Researcher: The target is an RES family NAD+ phosphorylase from Geoalkalibacter.

Target sequence: MQVYRIARAQFARDLSGEGAALFGGRWNPRGEPLLYCANSTALAALEVLVHIDASLGLPKLARVTIEVPDEWIDPRAPIFFADERQCLRHGTNWLRSGESLCLKVLSATLPPVATDSFNLLINPAHPAFAAIHLLDARAFEFDSRLF

Starting antibody Fv, with heavy (HC) and light (LC) chains each numbered sequentially: VH: DVQLQESGPSLVKPSQTLSLTCSVTGDTIKKKAWSWIRKFPGNRLEYMGYVLSDTLNGYNPSLKSRISITRDTSKNQYYLDLNSVTTEDTATYYCANWPLRYWGQGTLVTVSA VL: DIVLTQSPATLSVTPGNSVSLSCRASQSVYSYLHWYQQKSHESPRLLIKAASTLASGIPSRFSGSGSGTDFTLSINSVETEDFGMYFCQQYYGALPTFGGGTKLEIK

Modeller: However plausible they seem, all structures and binding effects here are computed, not measured.

Researcher: What does LC A50→T do? The alanine rests against the target's R96.

Modeller: This mutant is predicted to bind worse. Its placement on the target is uncertain, but a branched side chain may crowd R96 where a methyl group fits.

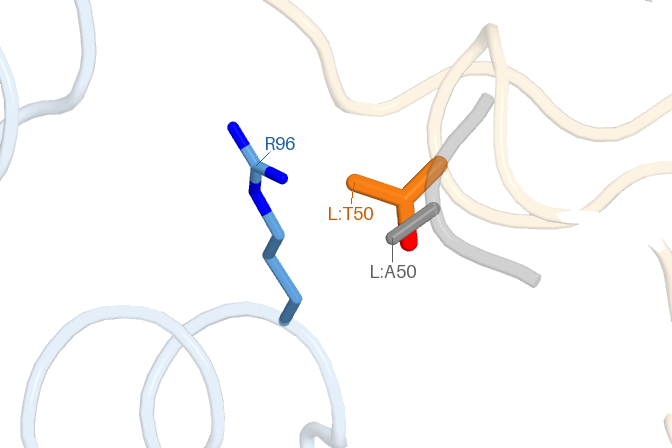
LC A50→T beside target R96, with the old side chain gray, the new one orange and target residues blue. Only one of the repeated predictions is pictured each time, with dashes for its possible hydrogen bonds; only those that persist from model to model count as bonds in the text.

Researcher: And LC Y91→H? The tyrosine lies against target R96 and hydrogen-bonds to its backbone.

Modeller: That is predicted to be strongly deleterious. No reliable pose emerges, though the shorter histidine probably cannot supply both the tyrosine's reach and its packing surface.

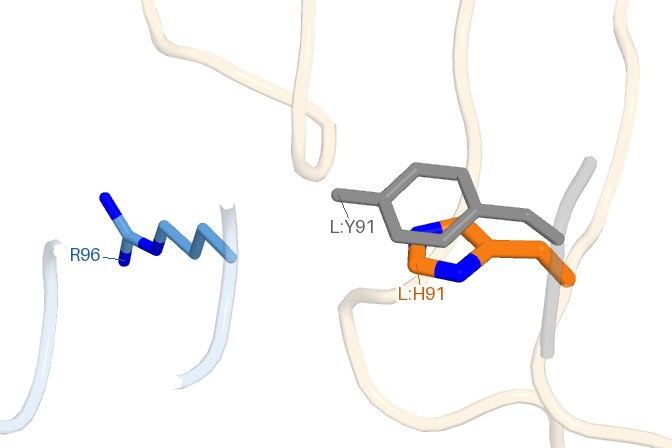
LC Y91→H with target R96.

Researcher: Suppose we combine HC L56→F, LC S31→D and LC A50→V. On the target, L56 contacts A131, S31 grazes E32 and R96, and A50 meets R96.

Modeller: Predicted binding is much worse, with no dependable geometry. Valine might crowd R96, as suspected for threonine, and aspartate might repel E32, but no single mutation can be blamed.

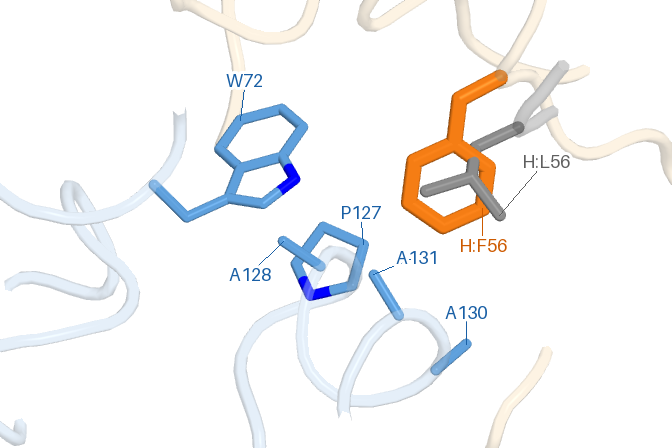
HC L56→F, overlaid on the parent's pose, with target W72, P127, A128, A130 and A131.

Researcher: What about HC S53→A, where the serine only brushes target E71?

Modeller: The alanine version is predicted to bind worse, and its pose is unresolved. A polar group may be useful near the glutamate, though so faint a contact explains little.

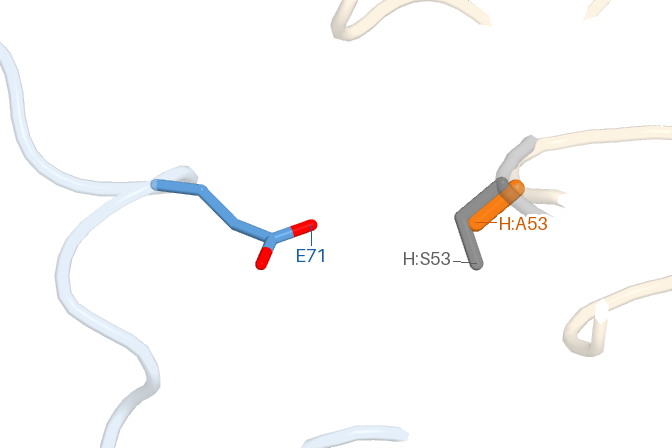
HC S53→A with target E71.

Researcher: How do HC L52→F, HC P99→R and LC Y30→E fare together? L52 sits against target W72 and A128, P99 skims S97 and G98, and Y30 covers G31, E32 and P33.

Modeller: The set is predicted to be highly deleterious, and the complex cannot be placed with confidence. Extra bulk at HC 52, a loosened CDR-H3 or a negative charge beside target E32 could each contribute.

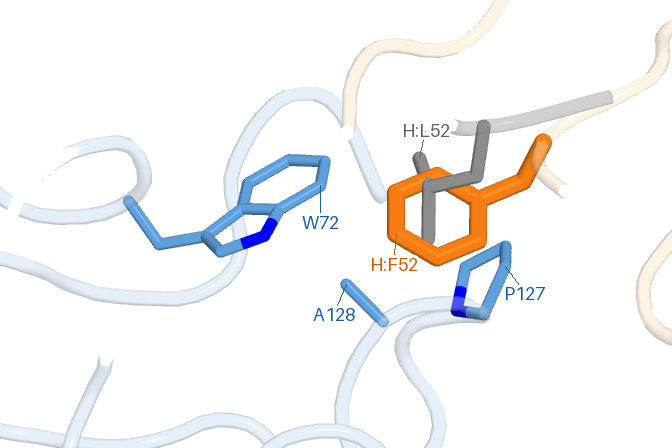
HC L52→F with target W72, P127 and A128.

Researcher: Then HC K31→G, in CDR-H1? The lysine leans on target E71.

Modeller: This mutant is predicted to bind far better and becomes the parent. The glycine backbone hydrogen-bonds to E71, framework residue HC R71 forms a salt bridge with that same glutamate, and HC P99 settles against target G98 and E99. Removing the long side chain probably lets the loop approach more closely, which outweighs losing a positive charge.

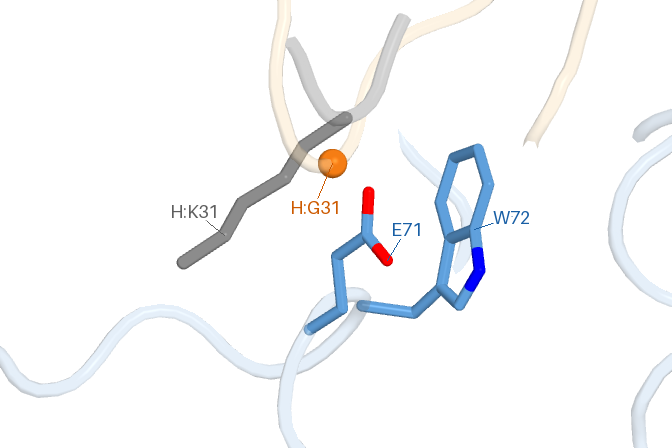
HC K31→G with target E71 and W72.

Researcher: Take HC T55→R, HC R101→K and LC Y92→K. R101 makes a salt bridge with target E99, while the other two have no lasting contact.

Modeller: Together they are predicted to be beneficial, and all are kept. R55 stays clear of the target, K101 only grazes E99, and K92 lightly touches A125. These contacts don't explain the gain, although added positive charge may suit a site with several glutamates.

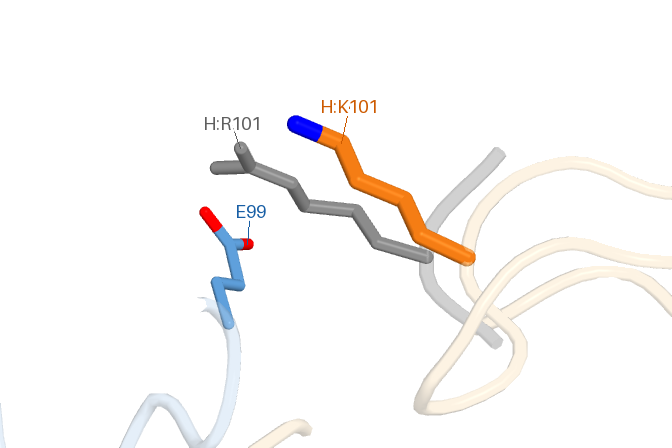
HC R101→K with target E99.

Researcher: What happens with HC W98→H? In this parent, the tryptophan lies on target P127 and hydrogen-bonds to the backbone of G98.

Modeller: Binding is predicted to be better, so histidine carries forward. It keeps the P127 contact without the hydrogen bond. Meanwhile LC Y91 reaches target G98, and LC G93 forms a backbone-to-backbone hydrogen bond with target A125. The smaller ring seems to let the light chain move in.

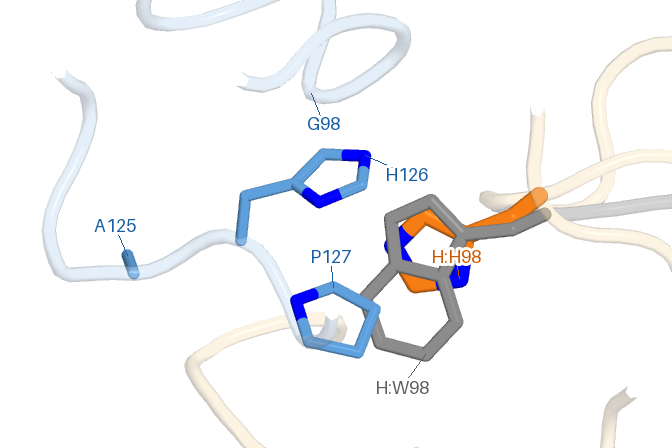
HC W98→H with target G98, A125, H126 and P127.

Researcher: How about HC L52→V, HC S53→N and LC P96→N? L52 now contacts target W72, P127 and A128, S53 brushes E71, and P96 has no persistent partner.

Modeller: The combination is predicted to be neutral, so the parent stays. V52 keeps the leucine's partners, N53 skims E71 and W72, and N96 remains out of contact. HC A33 and LC A94 gain packing on target P127, but the LC Y91 contact with G98 and the LC G93 bond to A125 disappear. These changes may cancel.

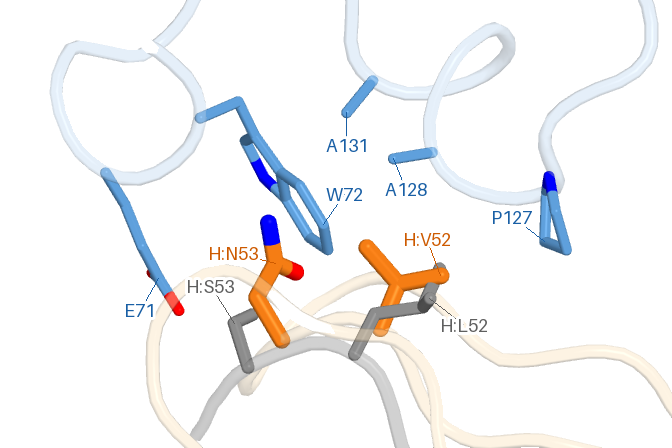
HC L52→V and S53→N with target E71, W72, P127, A128 and A131.

Researcher: And HC L52→V and S53→N with HC N97→I instead? N97 has no regular contact with the target.

Modeller: Again, predicted binding is about the same, and the parent is retained. V52 holds the same patch, N53 grazes target E71 and A131, and I97 makes no stable contact. The interface apparently changes little.

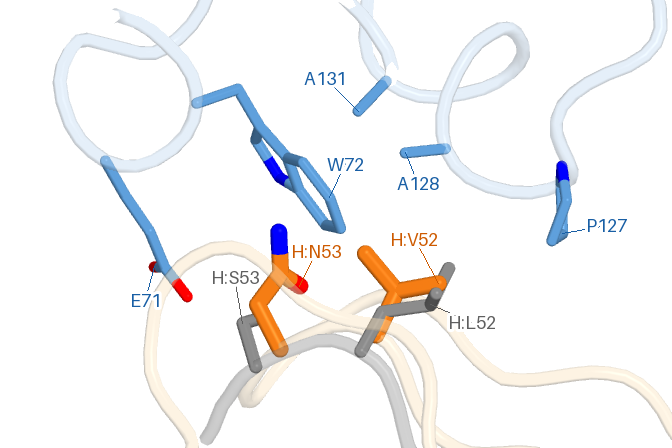
HC L52→V and S53→N with target E71, W72, P127, A128 and A131.

Researcher: What if HC L52→V, on that W72, P127 and A128 patch, is joined by the two non-contacting mutations, HC N97→I and LC P96→N?

Modeller: That mutant is predicted to bind better and takes over as parent. V52 keeps its partners, and HC A33 and LC A94 close onto target P127, although the LC G93 bond to A125 goes. I97 and N96 still don't engage the target, so they may act through loop shape. The same P127 contacts appeared in a neutral mutant, so they are not the whole explanation. Both neutral combinations carried HC S53→N, which may have offset a benefit.

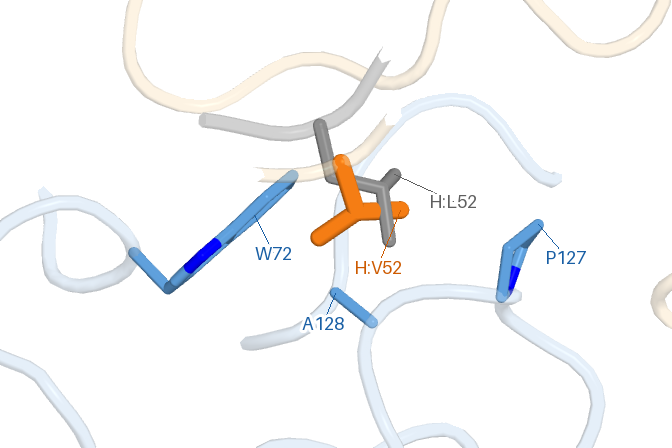
HC L52→V with target W72, P127 and A128.

Researcher: What does LC S31→W do, now that the serine rests on target R96?

Modeller: It is predicted to be deleterious. Tryptophan contacts both E32 and R96, but LC Y30 and Y32 lose their packing on E32. The large ring probably displaces neighbors that served that spot better.

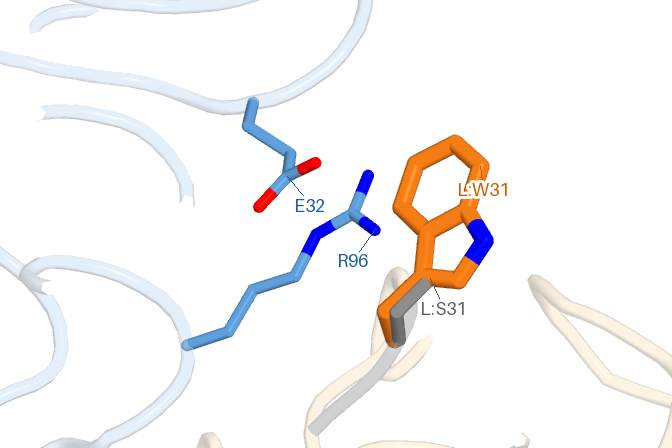
LC S31→W with target E32 and R96.

Researcher: Consider HC H98→Y, LC Y32→L and LC Y91→R. H98 sits on target P127. Y32 hydrogen-bonds to E32 and lies against E32, R96 and A125. Y91 bonds to the R96 backbone and contacts R96 and G98.

Modeller: This mutant is predicted to bind much worse. Y98 still meets P127, but L32 falls out of contact and LC Y30 loses E32. R91 hydrogen-bonds to the backbone of R96 and S97 without the tyrosine's packing. Losing the aromatic rings around R96 is a likely cause, though the mutations aren't separated.

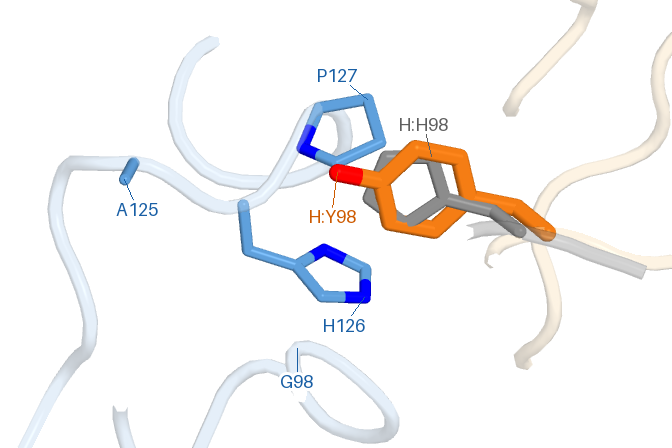
HC H98→Y with target G98, A125, H126 and P127.

Researcher: And HC G31→E, HC P99→I and LC Y30→H? The glycine backbone bonds to target E71, P99 contacts G98 and E99, and Y30 covers G31, E32 and P33.

Modeller: They are predicted to be strongly deleterious as a group. E31 only grazes target E71 and W72, and E71 loses both its HC R71 salt bridge and its packing with HC K30. I99 keeps the proline's partners. H30 bonds to the target's G31 backbone and touches P33, but LC Y32 loses its hydrogen bond to E32. Crowding and charge repulsion at E71 plausibly contribute, but aren't isolated.

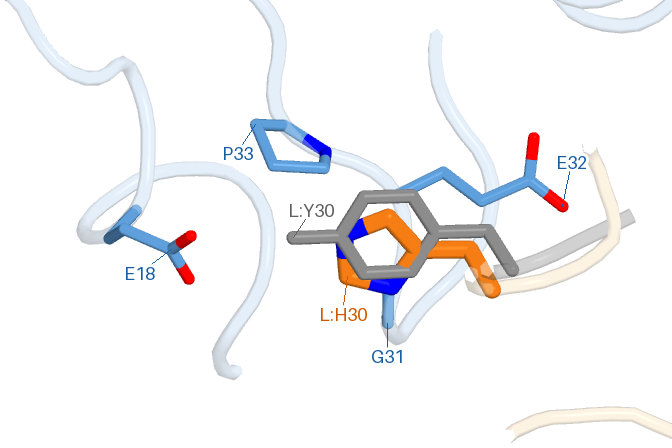
LC Y30→H with target E18, G31, E32 and P33.

Researcher: Which design comes out best overall?

Modeller: The one with HC K31→G, L52→V, T55→R, N97→I, W98→H and R101→K, plus LC Y92→K and P96→N. It is predicted to bind far better than the start, with a confidently modelled interface.

Its sequence: VH: DVQLQESGPSLVKPSQTLSLTCSVTGDTIKGKAWSWIRKFPGNRLEYMGYVVSDRLNGYNPSLKSRISITRDTSKNQYYLDLNSVTTEDTATYYCAIHPLKYWGQGTLVTVSA VL: DIVLTQSPATLSVTPGNSVSLSCRASQSVYSYLHWYQQKSHESPRLLIKAASTLASGIPSRFSGSGSGTDFTLSINSVETEDFGMYFCQQYKGALNTFGGGTKLEIK

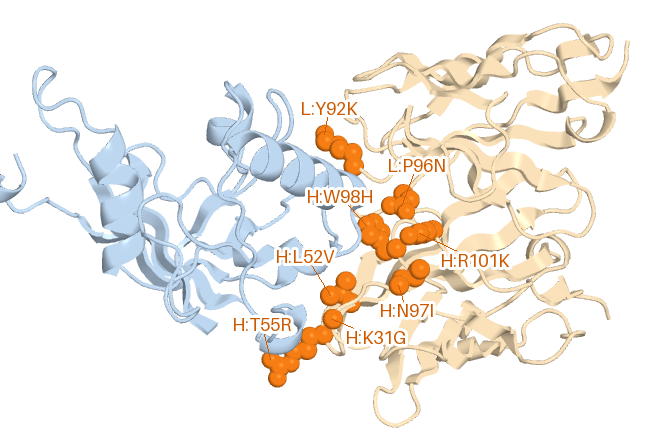
The final complex, with the target pale blue, the binder pale orange and side chains that differ from the start as orange spheres.

Researcher: So what does this target want from a binder?

Modeller: The predictions favor glycine at HC 31, letting its backbone and HC R71 engage target E71, with serine kept at HC 53. Around target P127, they favor compact side chains, histidine at HC 98 and valine or leucine at HC 52, alongside HC Y50. HC L56 covers target A130 and A131, while HC P99 and K101 meet E99, the lysine forming a salt bridge in the final model.

On the light chain, they favor tyrosines at 30, 32 and 91 against target G31 to P33 and R96, with small residues at 31 and 50. They argue against adding bulk beside R96 or giving up those tyrosines and, more tentatively, against acidic residues facing E32 or E71.